A binder for this site on adenine phosphoribosyltransferase from Micrococcales had to suit several kinds of chemistry at once. Aromatic side chains and prolines lay close to acidic and basic groups, and to a stretch rich in glycine and threonine whose backbone offered hydrogen bonds. Binding was never measured, and every structure and outcome described here is a computational prediction.

Target sequence: MTPTDHPQTPFSPQPPGLATQHGDSAGLQRASALISTTPDFPTPGVLFRDVTPLLADPRAYRDVLDAMAEPFCADGDAPGFDLVAGIEARGFVMAGGLAAAAGTGVLPIRKAGKLPNPQVTVEYGLEYAEAAIESSGDLTGARVLLVDDVLATGGTLRAARTVVQRLGGTVVGSAVILELEELKGRTLVPGCHAVFTV

Starting binder sequence: MNMKELKETLGPSADAIIKALRKHPKYFKSQVEDDPTKAEYYLGYLALAVKIAAEANGKKLSKKEIKAFVKVIVDAIFEYVEENQ

The predicted pose of the binder on its target:
């Protein structure tokens, strides 16, 4: 076997329907095949997955956004949320697209130190690195959907929930494109909706 | 924790992990420093690799020890980037 003969698509999640709430549509199967893979990165034995080619495909991008939002649009007429909160930087991409399609607003949640007058900053240190995220606004009465591209260890999504709650909002759920099951992030974010799981 | 302890604890897997990260060291550094979700992604797998390698070498590590060894590896990669600019 040569490196050029090794297709990237066979390393996509084999039963993506196990994690999806939409079932196994042809559109979602096509979208999952666009997730690229890099073997032995960041460590030997890991198949690194990158959703960027999916985001660059207009049909896959729309199909995945629809799948992310679907559980939160119960009757199909209006969304069950008033804002989509996106976590810097990749979450902004999903939040912008979802909010525009749903007719809602966007709440940016920034890495700490990016806002001149943050109203809420939440620190967390689940891994080696110190991390903090922050935002501003009065979210009293707002229903917020949290979004990001990946559920890894879950610390960032959990911290984002805390940001929204401290600003007075209600988190109706969280949604990601890809869950990395080996990293156990679902233990910290046990209701997260993942379109694909690997 | 230091590099000598890492190699003793993980055995030959220590060098294999560092070699793998050295394939894309500038990308790794930028993502860990600037993107909290990518930091979770990369450091989550690194912590898992440290745990598995230690267990294969007969060592059971606490969560605190795993984090300390992850830091040794991250610092080594960051230094490599600075030395190879």
């Amino acid at each position: 076997m040569t490196p050029t003969d090794h297709p990237q698509t066979p390393f996509s999640p084999q039963p993506p329907g196990l994690a999806t709430q939409h079932g196994d549509s042809a559109g979602l199967q096509r979208a999952s095949a666009l997730i690229s893979t890099t073997p032995d990165f960041p460590t030997p034995g890991v198949l690194f997955r990158d959703v960027t080619p999916l985001l660059a495909d207009p049909r896959a991008y729309r199909d995945v956004l629809d799948a992310m939002a679907e559980p939160f649009c119960a009757d199909g007429d209006a969304p069950g949320f008033d804002l989509v909160a996106g976590i810097e930087a990749r979450g902004f991409v999903m939040a912008g697209g979802l909010a525009a399609a749903a007719g809602t607003g966007v709440l940016p949640i920034r890495k700490a130190g990016k806002l001149p007058n943050p109203q809420v900053t939440v620190e967390y240190g689940l891994e080696y690195a110190e991390a903090a995220i922050e935002s501003s606004g009065d979210l009293t009465g707002a229903r917020v959907l949290l979004v990001d591209d990946v559920l890894a260890t879950g610390g960032t999504l959990r911290a984002a929930r805390t940001v929204v709650q401290r600003l007075g909002g209600t988190v109706v759920g969280s949604a990601v494109i890809l869950e990395l099951e080996e990293l156990k992030g679902r233990t910290l974010v046990p209701g997260c909706h993942a379109v694909f799981t690997v | 924790m230091n590099m000598k302890e890492l190699k003793e604890t993980l055995g030959p897997s220590a060098d294999a992990i560092i070699k793998a990260l050295r394939k894309h060291p500038k990308y790794f550094k930028s993502q860990v420093e600037d993107d909290p979700t990518k930091a979770e992604y990369y450091l989550g797998y690194l912590a898992l690799a440290v745990k598995i390698a230690a267990e294969a070498n007969g060592k059971k590590l606490s969560k605190k020890e795993i984090k300390a060894f992850v830091k040794v590896i991250v610092d080594a990669i960051f230094e490599y980037v600075e030395e190879n600019q």

The helical, 85-residue binder met the target mainly through its fourth helix. Each trial edited the running best, initially this starting design.

Trial 1 changed the binder's Leu43 to Asn and Lys71 to Leu, and the pair was predicted to be neutral. In helix 4, Asn43 rested against the target's Glu127 and Tyr128 as leucine had. In helix 5, Leu71 took over lysine's contact with Tyr128. Neither edit was kept.

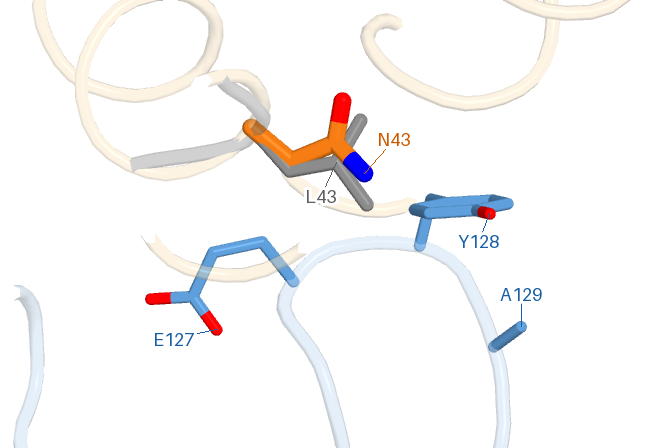
Leu43 to Asn beside Glu127, Tyr128 and Ala129, with the old side chain gray, the new one orange and target residues blue. Here and below, any dashes link polar atoms that lie close in one sampled model; only those that persist from model to model count as bonds in the text.

In trial 2, Asp35 to Asn left predicted affinity about the same. Charged or not, this binder loop residue only grazed the target's Glu88, Ala89 and Arg90, and the edit was set aside.

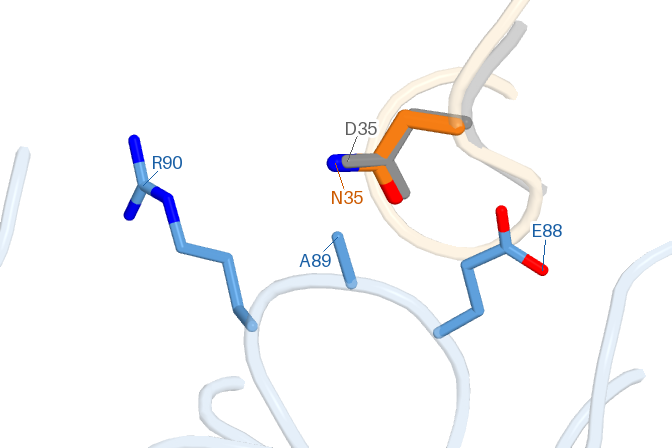
Asp35 to Asn near the target's Glu88, Ala89 and Arg90.

Trial 3, Thr37 to Ser in helix 4, was predicted to be harmless. Serine kept the hydrogen bond to the target's Asp148 but lost threonine's packing against Asp148 and Val150, so the methyl group seemed dispensable. With nothing to recommend the change, threonine stayed.

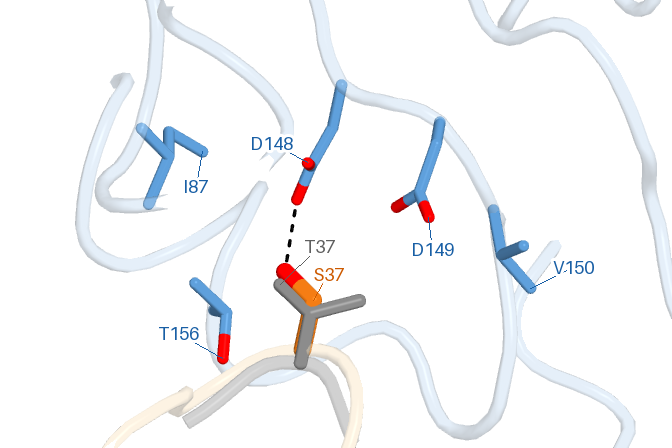
Thr37 to Ser with the target's Asp148, Asp149 and Val150.

Trial 4 shortened Glu33 to Asp in helix 3, and the design ranked about level with the running best. The hydrogen bond to the target's Lys111 came from the binder's backbone, which probably explained the indifference to side-chain length. Glutamate was retained.

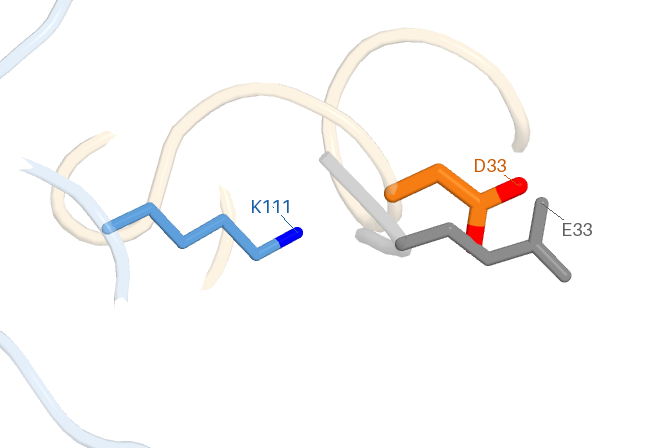
Glu33 to Asp beside the target's Lys111.

Trial 5 combined Glu40 to Thr with Val74 to Glu and was predicted to bind worse. From helix 4, Glu40 had hydrogen-bonded to the target's Thr153 and Thr156 and to the backbone of Gly154, Gly155 and Thr156. The shorter threonine hardly reached this region. In helix 5, Glu74 lost valine's hold on Tyr128. Either loss could have been responsible, and both edits were dropped.

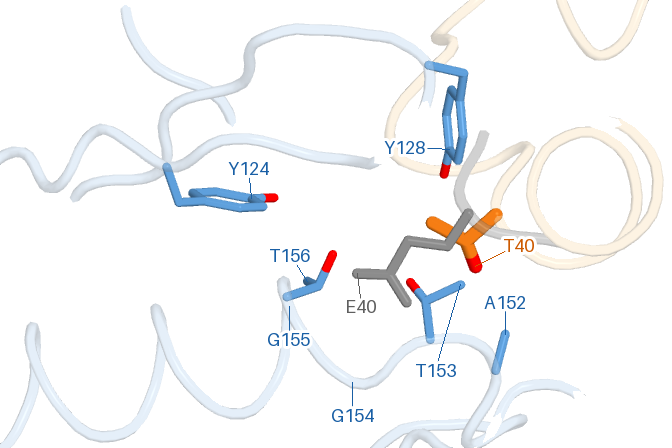
Glu40 to Thr near the target's Thr153, Gly154, Gly155 and Thr156.

Tyr41 to Met, in trial 6, was predicted to be neutral. Methionine gave up this helix 4 residue's hydrogen bond to the backbone of the target's Arg49, but still lay against Phe48 and Leu180 and also reached Ala152. Nonpolar packing may have made up for the lost bond. Tyrosine remained.

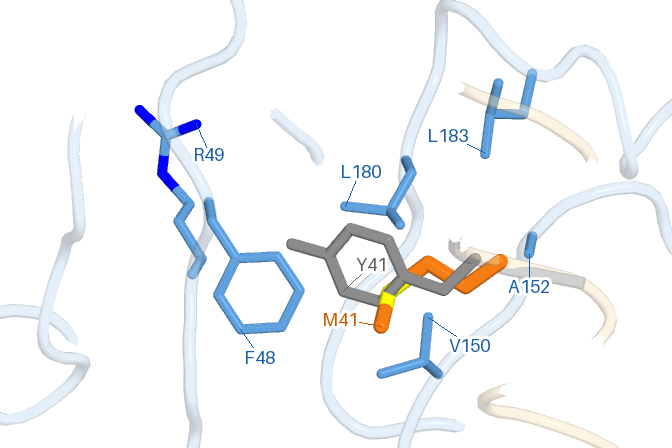
Tyr41 to Met among the target's Phe48, Arg49, Ala152 and Leu180.

With Tyr45 to Ile in trial 7, predicted affinity fell. Further along helix 4, isoleucine still touched the target's Pro42, Val46 and Leu183 but no longer met Glu182. A short, branched side chain appeared to be a poor substitute for the ring and its hydroxyl, and it was discarded.

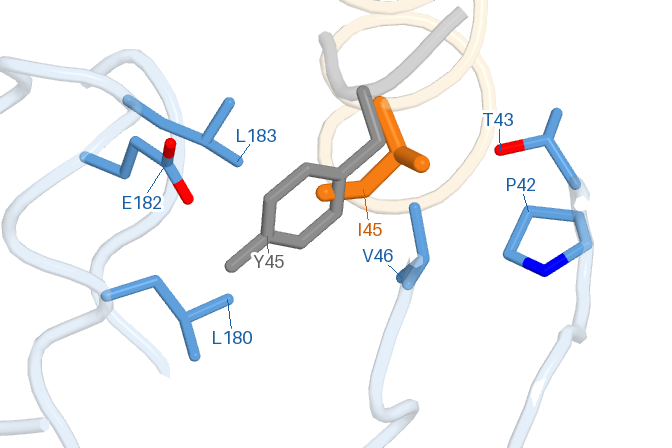
Tyr45 to Ile with the target's Pro42, Val46, Glu182 and Leu183.

Trial 8 changed Lys38 to Met and ranked higher. The helix 4 lysine had held its positive charge close to the target's Arg90, whereas methionine packed against that arginine. Removing the repulsion while keeping a long side chain was the likely benefit. The binder's Lys67 also gained a salt bridge to Glu130, though the same bridge had appeared in trial 2 without a predicted gain. This design became the running best.

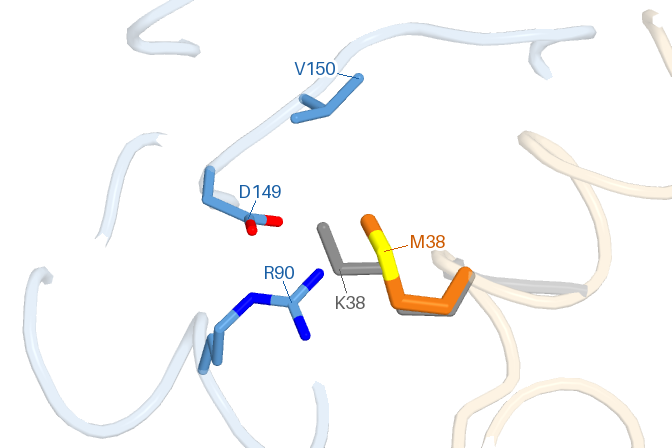
Lys38 to Met beside the target's Arg90.

Trial 9 paired Leu21 to Phe with Asp34 to Asn, a combination predicted to be harmful. In helix 2, phenylalanine kept leucine's contact with the target's Pro42 and added Thr43. Residue 34, in helix 3, only brushed Lys111 before and after. The binder's Tyr45 lost touch with Glu182, but the contacts offered no clear explanation. Neither edit survived.

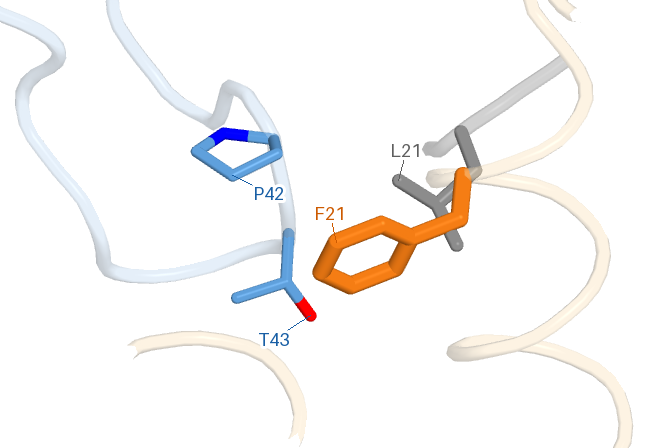
Leu21 to Phe against the target's Pro42 and Thr43.

Trial 10 brought Ala16 to Leu and Tyr80 to Trp, and predicted affinity rose. In helix 2, alanine had scarcely touched the target's Pro44, while leucine reached Thr9 and Phe11 in the N-terminal loop. The binder's Ser13 and Ile17 also settled against Phe11, and its Tyr45 gained a hydrogen bond to Gln14. Residue 80, in helix 5, had no lasting target contact in either form. The new nonpolar patch was a plausible cause, although the edits were not tested separately. Both were carried forward.

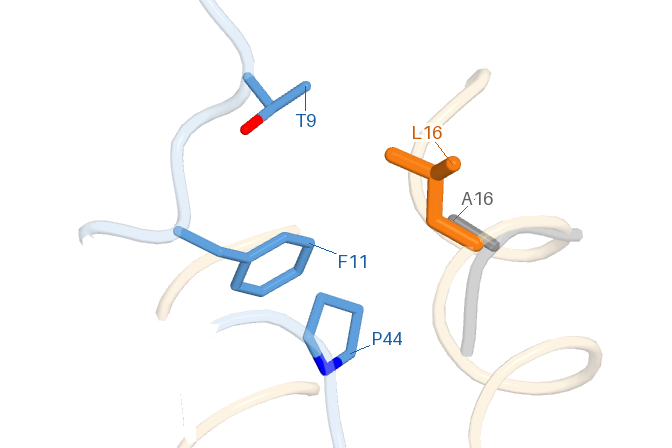
Ala16 to Leu with the target's Thr9, Phe11 and Pro44.

Ile52 to Met, in trial 11, made no real difference to the ranking. Methionine at this helix 4 position kept the contact with the target's Phe11 but lost Pro10, suggesting some latitude in nonpolar shape. Isoleucine stayed.

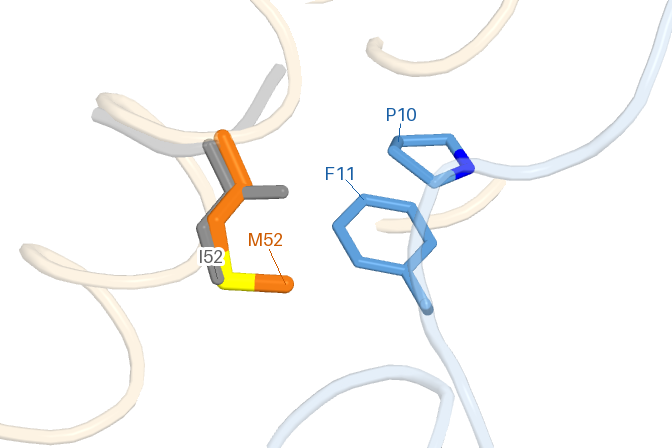
Ile52 to Met beside the target's Pro10 and Phe11.

Trial 12 changed Glu33 to Lys and Tyr41 to Leu, and the design was predicted to bind far worse. Lys33 kept the backbone hydrogen bond to the target's Lys111 but put a positive charge in its vicinity. Leu41 held on to Phe48 and Leu180 while losing Val150 and the bond to Arg49, and the binder's Ser13 and Ile17 parted from Phe11. Since Met41 had been tolerated without the Arg49 bond, that loss alone seemed an unlikely explanation. Leucine's shape, the reversed charge or both may have mattered, and the pair was rejected.

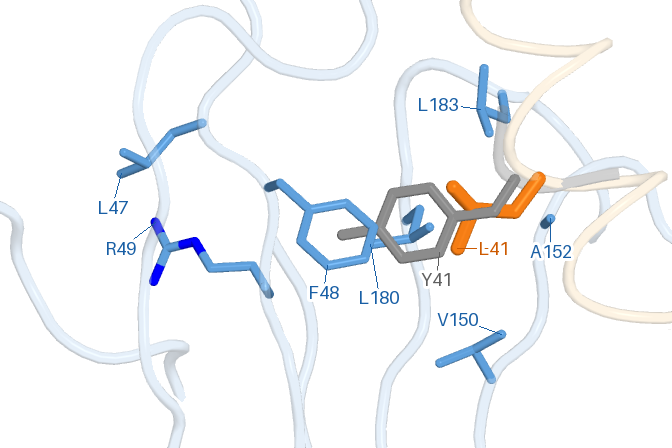
Tyr41 to Leu among the target's Phe48, Arg49, Val150 and Leu180.

In trial 13, Glu40 to Lys ranked far lower. Glutamate's hydrogen bonds across the target's Thr153 to Thr156 vanished. Lysine instead lay against Tyr124 and Leu126, bonded to the backbone of Gly125 and formed a salt bridge with Glu127. Backbone NH groups and threonine hydroxyls make a natural cradle for an anion, and lysine's new partners apparently could not compensate for leaving it empty. Glutamate was kept.

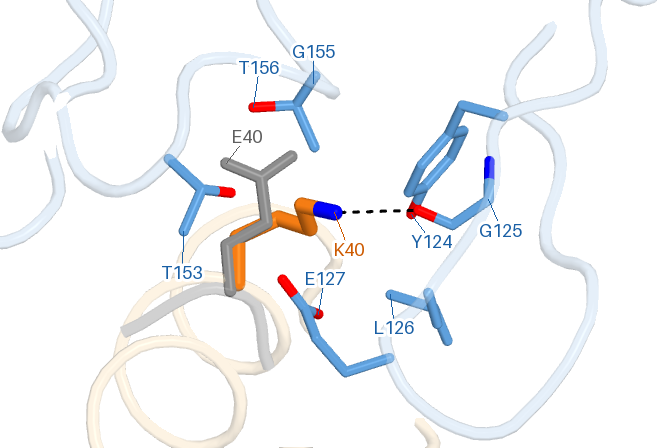
Glu40 to Lys with the target's Tyr124, Gly125, Glu127, Thr153 and Thr156.

Trial 14, Tyr45 to Phe, was predicted to be deleterious. The ring still packed against the target's Pro42, Val46 and Leu183 and also touched Glu182, but the hydrogen bond to Gln14 went with the hydroxyl. The binder's Ser13 and Ile17 again left Phe11. Because isoleucine had ranked lower even before the Gln14 bond appeared, the position seemed to favor tyrosine's full reach as well as its polar tip. The running best was unchanged.

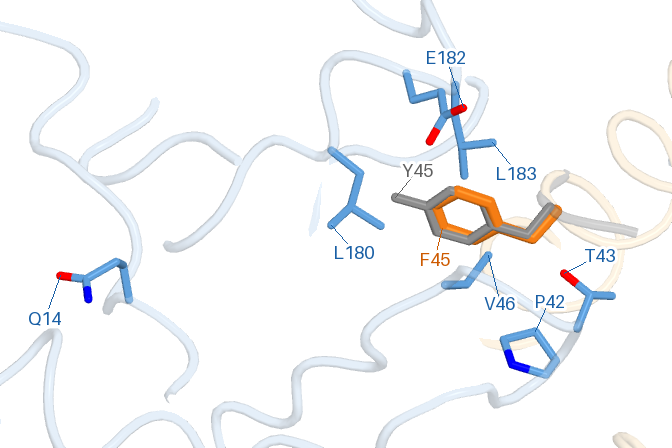
Tyr45 to Phe with the target's Gln14, Pro42, Val46 and Leu183.

Trial 15 changed Tyr42 to Met in helix 4 and was predicted to bind better. Both side chains touched the target's Phe41, Pro42 and Phe48, so the contacts did not directly explain the gain. Flexible methionine may have fitted these rings more comfortably. The binder's His24 also reached Thr38, and its Leu43 reached Leu126. This became the running best.

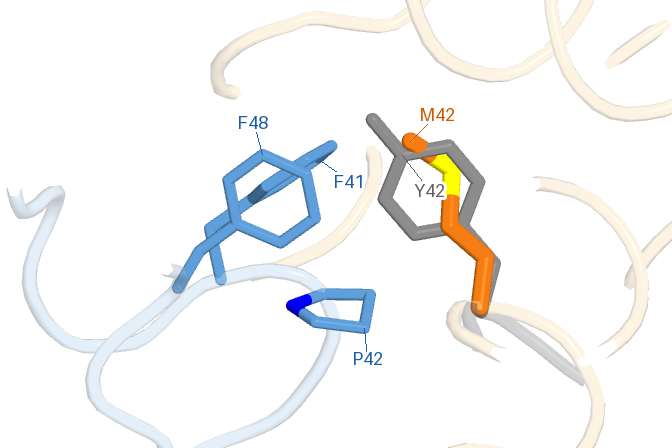
Tyr42 to Met against the target's Phe41, Pro42 and Phe48.

With Leu16 to Phe and Gly44 to Met in trial 16, predicted affinity dropped. In helix 4, Met44 packed against the target's Thr153 and Leu183, which glycine had only skimmed. Phe16, however, lost Thr9 and Phe11, and the binder's Ser13 and Ile17 lost Phe11 too. The undoing of that patch could explain the decline, but crowding by Met44 could not be excluded. Neither edit was kept.

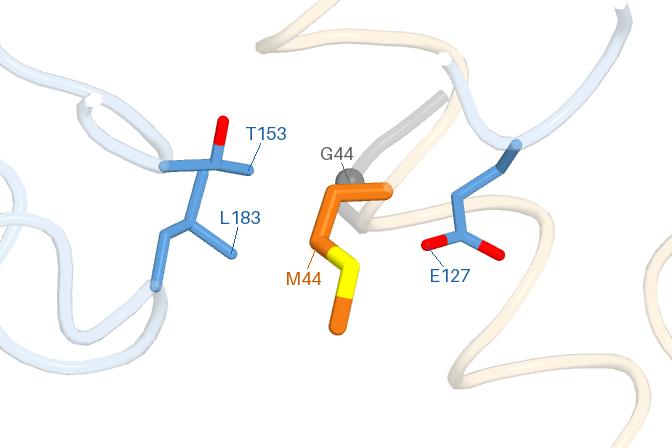
Gly44 to Met near the target's Glu127, Thr153 and Leu183.

The best design overall came from trial 15 and carried Ala16 to Leu, Lys38 to Met, Tyr42 to Met and Tyr80 to Trp. It ranked far higher than the starting design, and its interface was predicted with confidence.

Final binder sequence: MNMKELKETLGPSADLIIKALRKHPKYFKSQVEDDPTMAEYMLGYLALAVKIAAEANGKKLSKKEIKAFVKVIVDAIFEWVEENQ

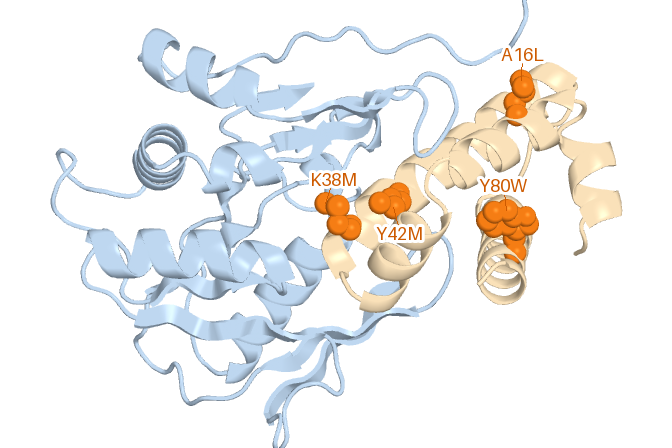
The final complex, with the target pale blue, the binder pale orange and side chains that differ from the start as orange spheres.

The predictions favored an interface carried by the binder's fourth helix, with glutamate at position 40 to accept hydrogen bonds from the target's Thr153 to Thr156, and tyrosine at 45 to span Pro42, Val46 and Leu183 and reach Gln14. They preferred uncharged methionine at 38 beside Arg90, and methionine at 42 against Phe41, Pro42 and Phe48. Position 41 accepted tyrosine or methionine against Phe48 and Leu180, and position 37 either threonine or serine beside Asp148. Leucine at 16, covering Phe11 with its helix 2 neighbors, also looked favorable, though it was only ever introduced alongside Trp80.

The clearest things to avoid were lysine at binder positions 38 and 40, and isoleucine or phenylalanine at 45. Lys33 with Leu41, Thr40 with Glu74, Phe21 with Asn34, and Phe16 with Met44 were predicted to be harmful as pairs, leaving the role of each individual edit uncertain.